Q: What is the target, and where does the binder sit?

A: The target is a protein from an uncultured bacterium, listed as extrachromosomal DNA RGI00403. Its site combines an exposed strand, neighboring loops and one face of a helix. All structures and binding effects here come from evaluating computer models, not from measurement.

Q: Here is the target: MKKLIIIITSVLFLSGCITKKQFHNTYGFADENKQIYNQDMINCKQYSYDTYPPKTFSMPTYYNPNAYANVGGIGGAMAQGRAMYAAEQAERQTIEMMKEYNKAREDSFNYCMQQKGWYEIEVEE

And the starting minibinder, 63 residues long: YYDDYDDFRRLSIYPIPRDDGTLIFIKYLIDKDTGQLYRLIETVNPDGTGWITLSPDDDDDFQ

Structure prediction before any mutation:
Amino acid sequence: MKKLIIIITSVLFLSGCITKKQFHNTYGFADENKQIYNQDMINCKQYSYDTYPPKTFSMPTYYNPNAYANVGGIGGAMAQGRAMYAAEQAERQTIEMMKEYNKAREDSFNYCMQQKGWYEIEVEE
Amino acid sequence: YYDDYDDFRRLSIYPIPRDDGTLIFIKYLIDKDTGQLYRLIETVNPDGTGWITLSPDDDDDFQ
């Protein structure tokens, strides 16, 4: 009763899924060679951060020249509204600069992994 | 209250007025993929000039 029940329940896997795995022509699948794969990931992460180190992005803001003329009339509410609008435009541009820089870092990591021989393949399981 | 970007969450903070009429806006962004925290600071002077600075908010773990 004990052994046969366990064997029967283990046979009911669904197959036909396509998964993406990292493979190396010399070492085989990353899942079966985690020590080598993880060492290469650590090295390539370091390479990517050495190539594209974290940095500060700065941008000047310019807004309606009349903002100064209105500061005294409303205690700051009008200046706050104009400042928030100008900040929002400059914020979007600055975030886009950071996104492009981070994409370049990610691409350099992937390049490094490819140079070490790792590439993605699709596997049916 | 906050606004979201596609790849980031943003927390907005009320502007901080200084004695000289300068306004300081501080916001935080969190990268959804990496968890990296960023600090966004904007300074707006009474003459309408200003700056925005976007920095990683790390505690000295990078070089």
């Amino acid at each position: 009763m004990k052994k046969l029940i366990i064997i029967i329940t283990s046979v009911l896997f669904l197959s036909g899924c396509i998964t993406k795995k990292q493979f190396h022509n010399t070492y085989g699948f990353a899942d079966e060679n985690k020590q080598i794969y993880n060492q290469d990931m650590i090295n390539c992460k370091q390479y990517s951060y050495d190539t594209y180190p974290p940095k500060t992005f700065s941008m000047p803001t310019y807004y309606n020249p009349n903002a100064y003329a209105n500061v005294g009339g409303i205690g700051g509410a009008m200046a706050q509204g104009r400042a928030m609008y100008a900040a929002e435009q400059a914020e979007r541009q600055t975030i886009e600069m950071m996104k492009e820089y981070n994409k370049a870092r990610e691409d350099s990591f992937n390049y490094c992994m490819q140079q070490k021989g790792w590439y993605e393949i699709e596997v049916e399981e | 209250y906050y606004d979201d970007y596609d790849d980031f969450r943003r927390l907005s903070i009320y502007p901080i007025p200084r004695d000289d009429g300068t306004l300081i806006f501080i916001k935080y962004l969190i990268d959804k993929d990496t968890g990296q925290l960023y600090r966004l600071i904007e300074t707006v002077n009474p003459d309408g000039t200003g700056w925005i600075t976007l920095s990683p908010d790390d505690d000295d773990d990078f070089q």

Each mutant builds on the best design so far, the parent sequence. What does Val44→Ile/Ile52→Val do to the binder?

A: Binder Val44, in strand 3, touches target Tyr63. Ile52, in strand 4, pairs with the backbone of target Met59 and touches Thr61, Ala90 and Glu91. Predicted affinity increases, making this the parent sequence. Ile44 now meets target Ala83, Met84 and Ala87, while Val52 keeps the pairing and trades target Thr61 for Thr94. Together they may fit the helix better.

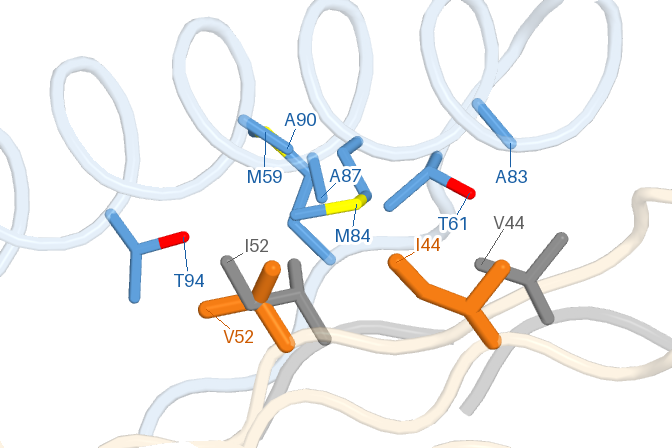
Val44→Ile/Ile52→Val, with old side chains gray, new ones orange, and target residues including Met59, Met84 and Thr94 blue. Here and below, any dashes link polar atoms that lie close in one sampled model; some don't hold up in repeat predictions, and the text doesn't count them.

Q: What about Phe25→Met/Asn45→Asp?

A: Phe25, in binder strand 2, rests on target Met84, and Asn45 grazes target Tyr68. Predicted affinity decreases sharply, with no reliable binding arrangement. Losing aromatic packing could matter, as could the added charge.

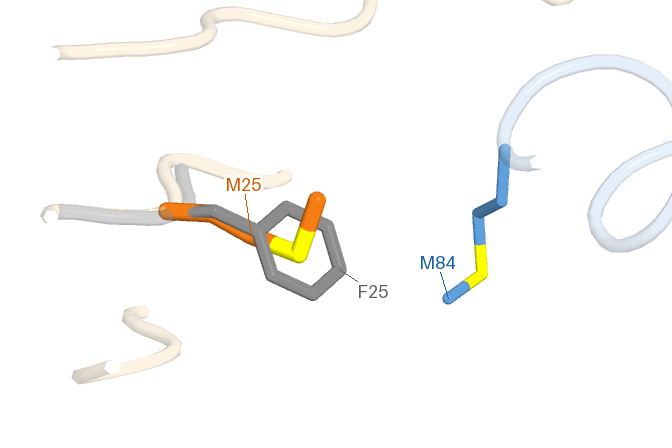
Phe25→Met beside target Met84.

Q: And Trp51→Glu?

A: Trp51, in binder strand 4, lies across target Ser58, Met59 and Pro60. The change is predicted to be strongly deleterious. New contacts are uncertain, but glutamate probably covers this stretch poorly and is less suited to a strand.

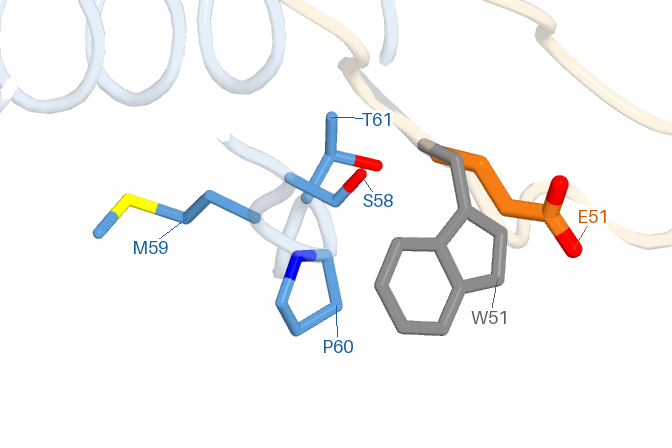
Trp51→Glu beside target Ser58, Met59 and Pro60.

Q: How does Leu40→Ile/Leu54→Glu fare?

A: Binder Leu40 touches target Glu91 and Ile95. Leu54 pairs with the backbone of target Phe57 and nestles against Thr94, Ile95 and Met98. Predicted affinity decreases greatly, and the binder's placement becomes unclear. Burying a carboxylate in that largely nonpolar patch is a plausible cause, though the two changes are not separated.

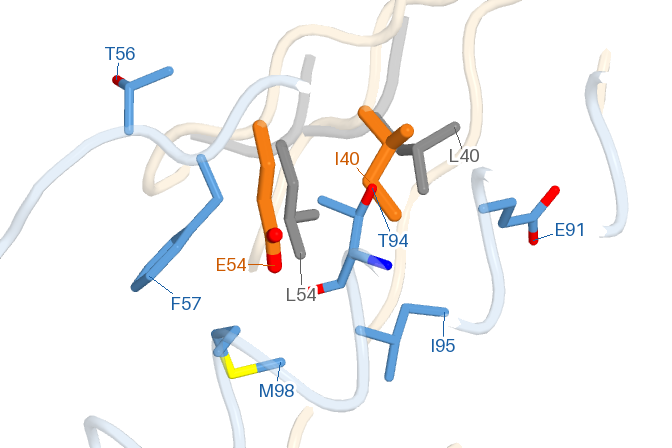
Leu40→Ile/Leu54→Glu near target Phe57, Glu91, Ile95 and Met98.

Q: What happens with Leu29→Ile/Thr49→Ile?

A: Leu29, in binder strand 2, contacts target Ile95, while Thr49 brushes target Thr61 and Tyr63. The pair is predicted to be highly deleterious. No dependable complex emerges, and the old contacts do not explain so large an effect.

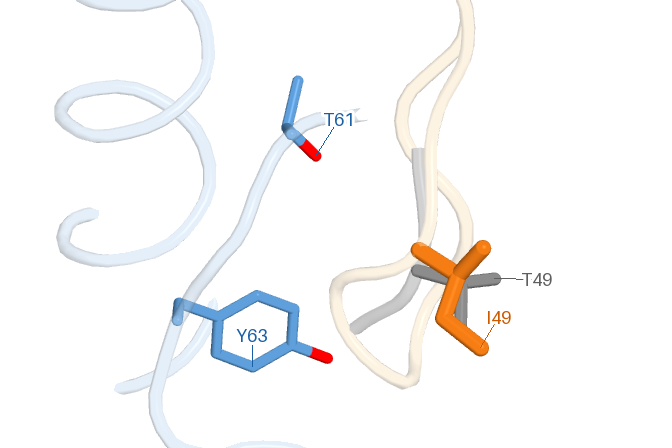
Thr49→Ile near target Thr61 and Tyr63.

Q: And Tyr2→Phe/Leu40→Gln?

A: Binder loop residue Tyr2 scarcely reaches target Arg92, while Leu40, in strand 3, sits against target Glu91 and Ile95. Predicted affinity decreases steeply. The geometry is unresolved, but a polar amide may be a poor substitute for leucine against the helix.

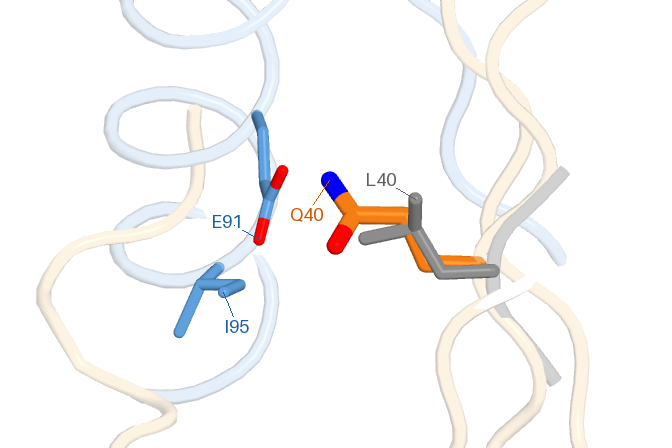
Leu40→Gln beside target Glu91 and Ile95.

Q: What does Tyr38→Glu/Asn45→Lys do?

A: In binder strand 3, Tyr38 touches target Met98 and hydrogen-bonds to Asn102, while Asn45 skims target Tyr68. This mutant is predicted to be deleterious, with uncertain placement. Glutamate probably cannot match the ring's reach and packing, although the lysine may contribute.

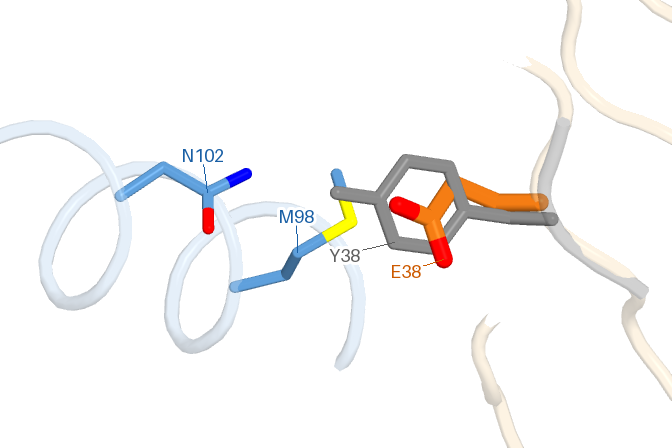
Tyr38→Glu beside target Met98 and Asn102.

Q: How about Leu40→Ala/Ile44→Pro?

A: Both face the target helix, Leu40 at its Glu91 and Ile95, and Ile44 at its Ala83, Met84 and Ala87. Predicted affinity decreases sharply, leaving no trustworthy arrangement. Alanine offers less packing surface and proline may distort the binder's strand, so either could be responsible.

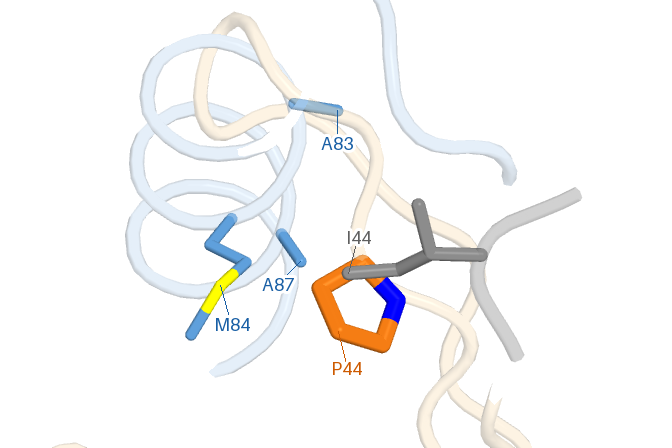
Ile44→Pro near target Ala83, Met84 and Ala87.

Q: And Tyr1→Glu/Asn45→Ile?

A: Binder Tyr1 has no consistent partner, and Asn45 only grazes target Tyr68. The pair is predicted to be strongly deleterious, with no clear binding mode. These sparse contacts offer no explanation.

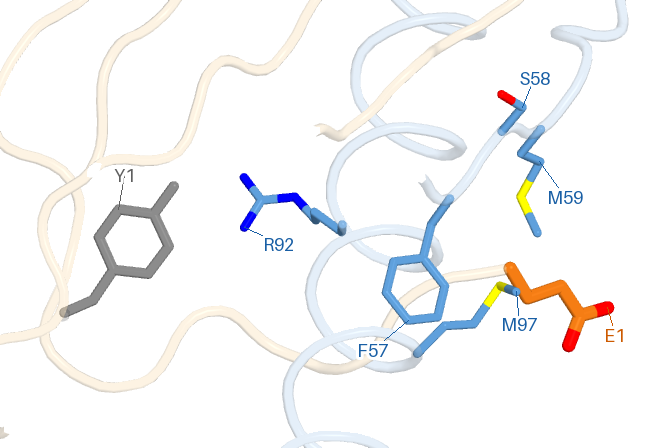
Tyr1→Glu with target Phe57, Arg92 and Met97.

Q: What comes of Tyr1→His/Gly48→Leu?

A: Binder Tyr1 lacks a steady contact, while Gly48, in strand 4, lightly touches target Thr61, Tyr63 and Tyr68. Predicted affinity decreases greatly. The complex is poorly defined, but glycine may permit a backbone shape or close approach that leucine cannot.

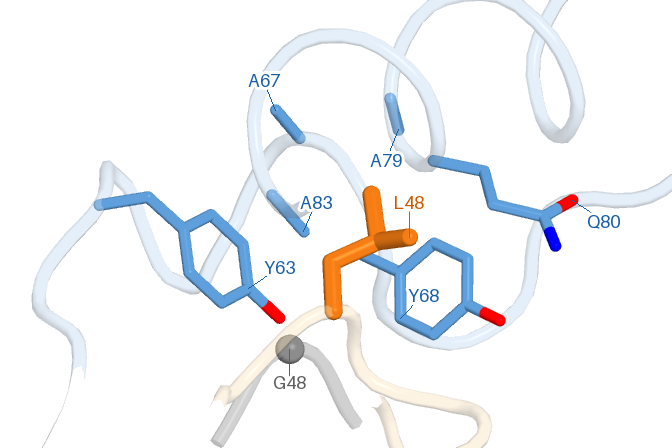
Gly48→Leu near target Tyr63, Tyr68 and Gln80.

Q: What about Gly50→Trp?

A: Binder Gly50 hydrogen-bonds to target Thr61, backbone to backbone. The change is predicted to be highly deleterious, and the binder cannot be placed confidently. The large, rigid indole may crowd the paired strands apart.

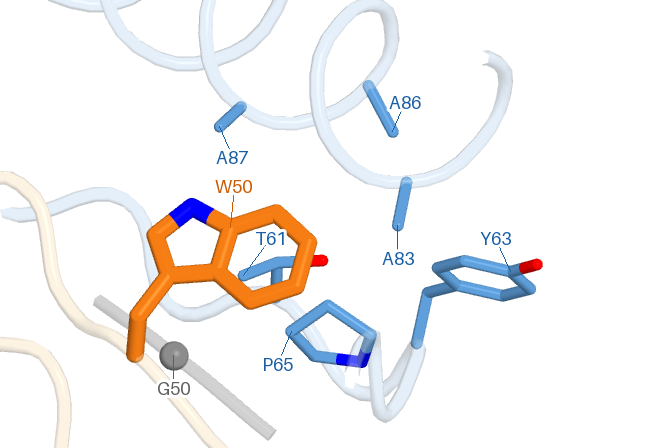
Gly50→Trp near target Thr61, Tyr63, Ala86 and Ala87.

Q: And Leu29→Gln?

A: Binder Leu29 leans on target Ile95. Predicted affinity decreases steeply from this change alone. New contacts are unresolved, but a polar group likely weakens the hydrophobic contact or the binder's own packing.

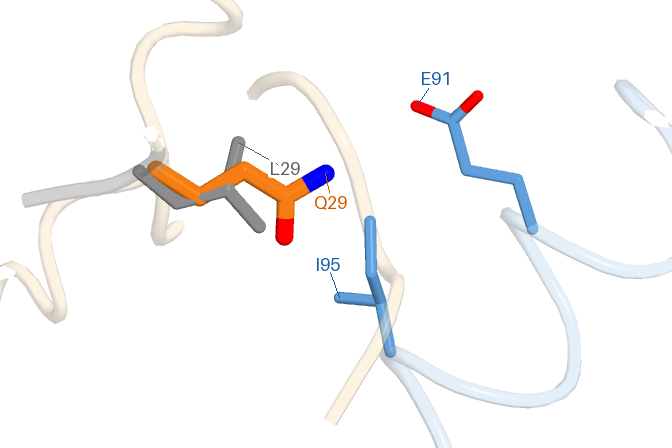
Leu29→Gln near target Glu91 and Ile95.

Q: How does Glu42→Gly/Pro46→Trp fare?

A: Binder Glu42 sits near the similarly charged target Glu91, and loop residue Pro46 brushes target Tyr68 and Ala69. Predicted affinity decreases, with no reliable docking. Any relief of repulsion may be outweighed by a floppier strand or a reshaped loop.

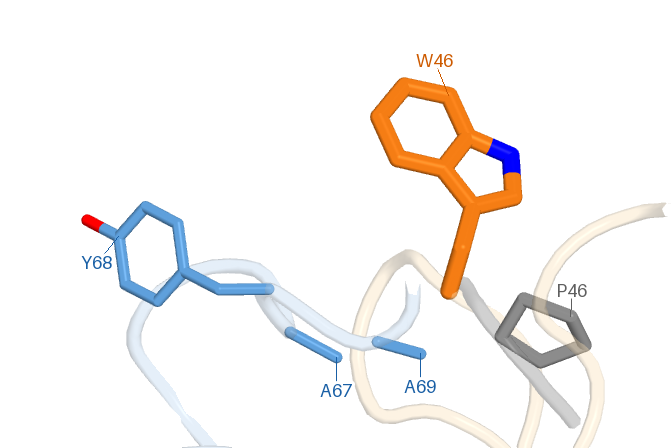
Pro46→Trp beside target Ala67, Tyr68 and Ala69.

Q: What does Pro15→Arg do?

A: Pro15, in binder strand 1, has no stable target contact. The change is predicted to be beneficial and joins the parent sequence. Arg15 finds no steady partner either, and binder Phe8, Ile44 and Ser55 lose contacts with target Met98, Ala83 and Thr56, respectively. Contacts do not explain the gain; removing proline may help the strand form.

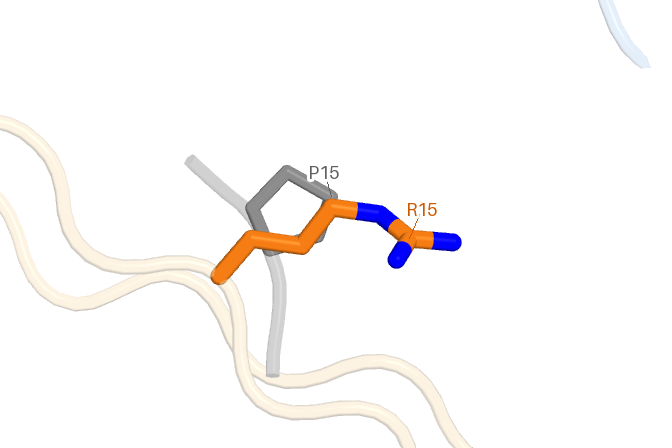
Pro15→Arg, with no target residue close enough to draw.

Q: And Arg10→Ile?

A: Arg10, also in binder strand 1, forms a salt bridge with target Glu91. The change is predicted to be roughly neutral, so the parent sequence keeps arginine. Ile10 makes no lasting contact. The bridge seems dispensable, perhaps because binder Lys27 can also pair with that glutamate.

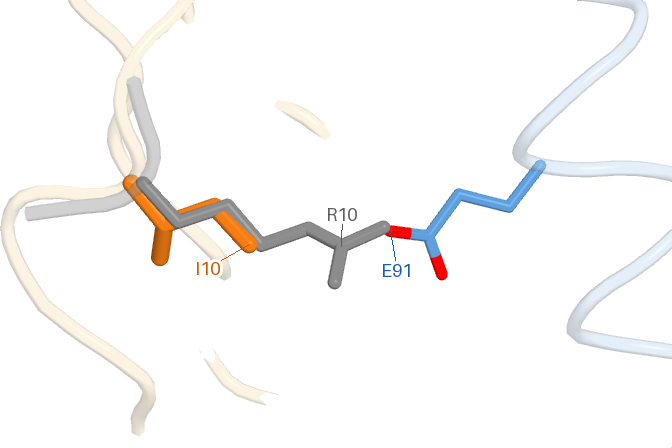
Arg10→Ile near target Glu91.

Q: What happens with Tyr38→Leu/Leu40→Lys?

A: Binder Tyr38 engages target Met98 and Asn102, and Leu40 meets target Glu91 and Ile95. The pair is predicted to be strongly deleterious, with the interface left uncertain. Leucine cannot supply tyrosine's hydrogen bond, and lysine may be costly to bury even near a glutamate.

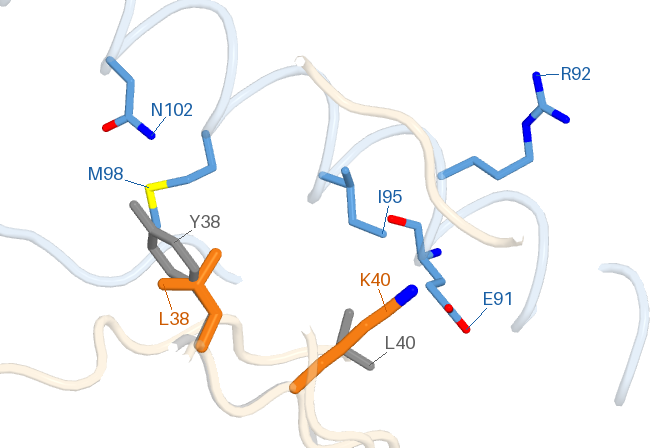
Tyr38→Leu/Leu40→Lys near target Glu91, Ile95, Met98 and Asn102.

Q: How about Leu29→Gln/Thr53→Asn?

A: Binder Leu29 touches target Ile95, and Thr53, in strand 4, hydrogen-bonds to target Ser58. Predicted affinity decreases sharply, without a convincing complex. Leu29→Gln does that by itself, so the asparagine's effect is unknown.

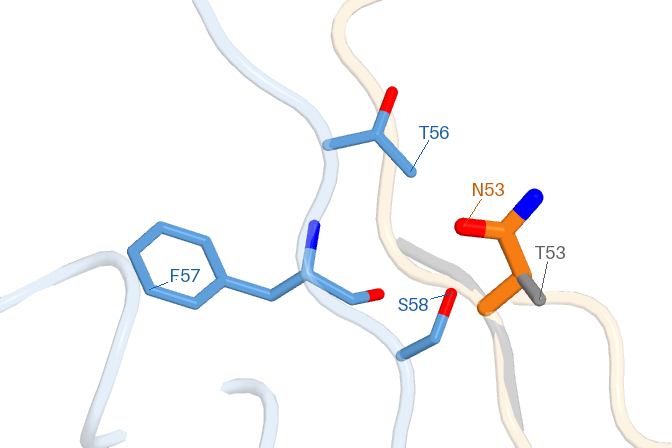
Thr53→Asn beside target Thr56, Phe57 and Ser58.

Q: And Glu42→Asp/Trp51→Arg?

A: Binder Glu42 lies near target Glu91, and Trp51 covers target Ser58, Met59 and Pro60. Predicted affinity increases, and both changes enter the parent sequence. Asp42 touches target Glu91, so the like charges remain close. Arg51 hydrogen-bonds to target Ser58 and makes a backbone hydrogen bond with Thr61. Elsewhere, binder Arg15 bonds to target Gln80, and Ile44 gains target Tyr63 and Ala83. Arginine's length and hydrogen-bond donors may suit this strand where glutamate does not, though the credit cannot be divided.

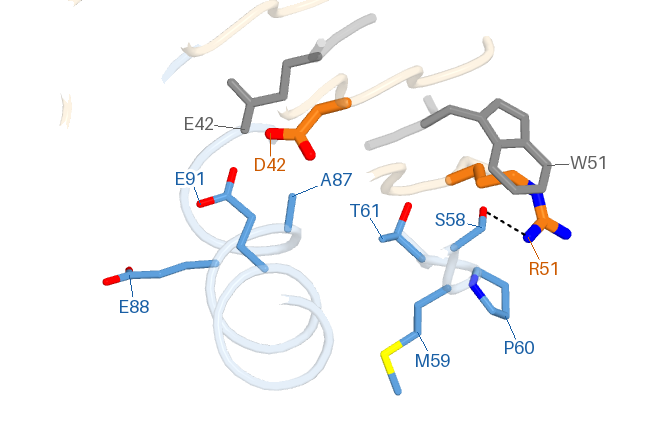
Glu42→Asp/Trp51→Arg near target Ser58, Pro60, Thr61 and Glu91.

Q: What about Leu23→Ile/Gly50→Leu?

A: Leu23, in binder strand 2, touches target Gln80, and Gly50 pairs with the backbone of target Thr61. This mutant is predicted to be beneficial and becomes the parent sequence. Ile23 has no steady contact, while Leu50 keeps the pairing and settles among target Thr61, Tyr63, Ala86 and Ala87. Binder Asn45 and Arg51 gain contacts with target Tyr63 and Pro60, respectively; Asp7 and Leu40 lose packing against target Lys99 and Ile95, and Arg15 loses its bond to target Gln80. Leucine plausibly fills a space too tight for tryptophan, although Ile23 may contribute.

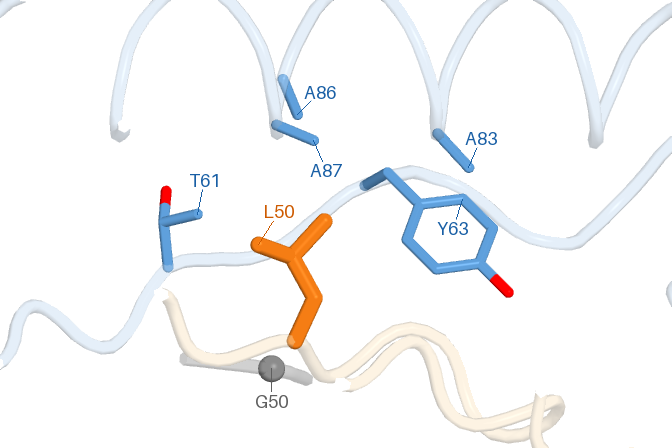
Gly50→Leu near target Thr61, Tyr63, Ala86 and Ala87.

Q: Which design comes out best overall?

A: The best is this sequence: YYDDYDDFRRLSIYRIPRDDGTIIFIKYLIDKDTGQLYRLIDTINPDGTLRVTLSPDDDDDFQ

It carries Pro15→Arg/Leu23→Ile/Glu42→Asp/Val44→Ile/Gly50→Leu/Trp51→Arg/Ile52→Val. Predicted affinity increases greatly over the start, and the interface is modelled with confidence.

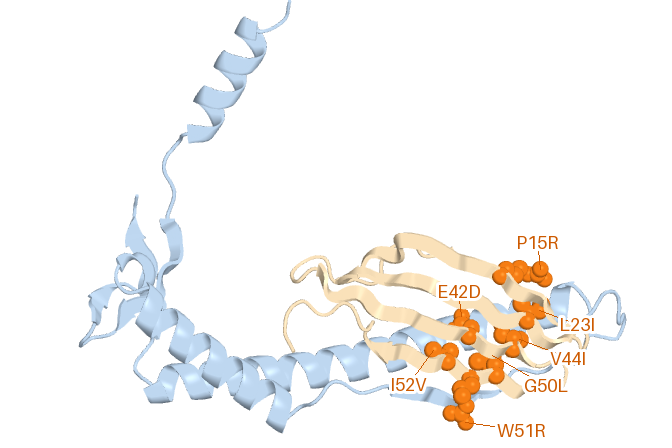
The final complex, with the target pale blue, the binder pale orange, and side chains that differ from the start as orange spheres.

Q: What does this target want from a binder?

A: The predictions favor a strand laid alongside the target's own, with binder Gly48, Leu50, Val52 and Leu54 pairing with the backbones of target Tyr63, Thr61, Met59 and Phe57. Moderately sized nonpolar side chains at binder positions 50, 52 and 54 reach the helix, supported by hydrophobic residues at 25, 29, 40 and 44. Binder position 51 suits a long side chain that covers target Pro60, such as arginine. Around this core, binder Tyr38 bonds to target Asn102, while Lys27 and Asp7 form salt bridges with target Glu91 and Lys99.

The predictions most clearly disfavor glutamine at binder position 29, tryptophan at 50 and glutamate at 51. Less certainly, because the evidence comes from paired changes, they also disfavor charge at 54, polar or tiny residues at 40, proline at 44, and replacing Phe25, Tyr38, Asn45 or Gly48.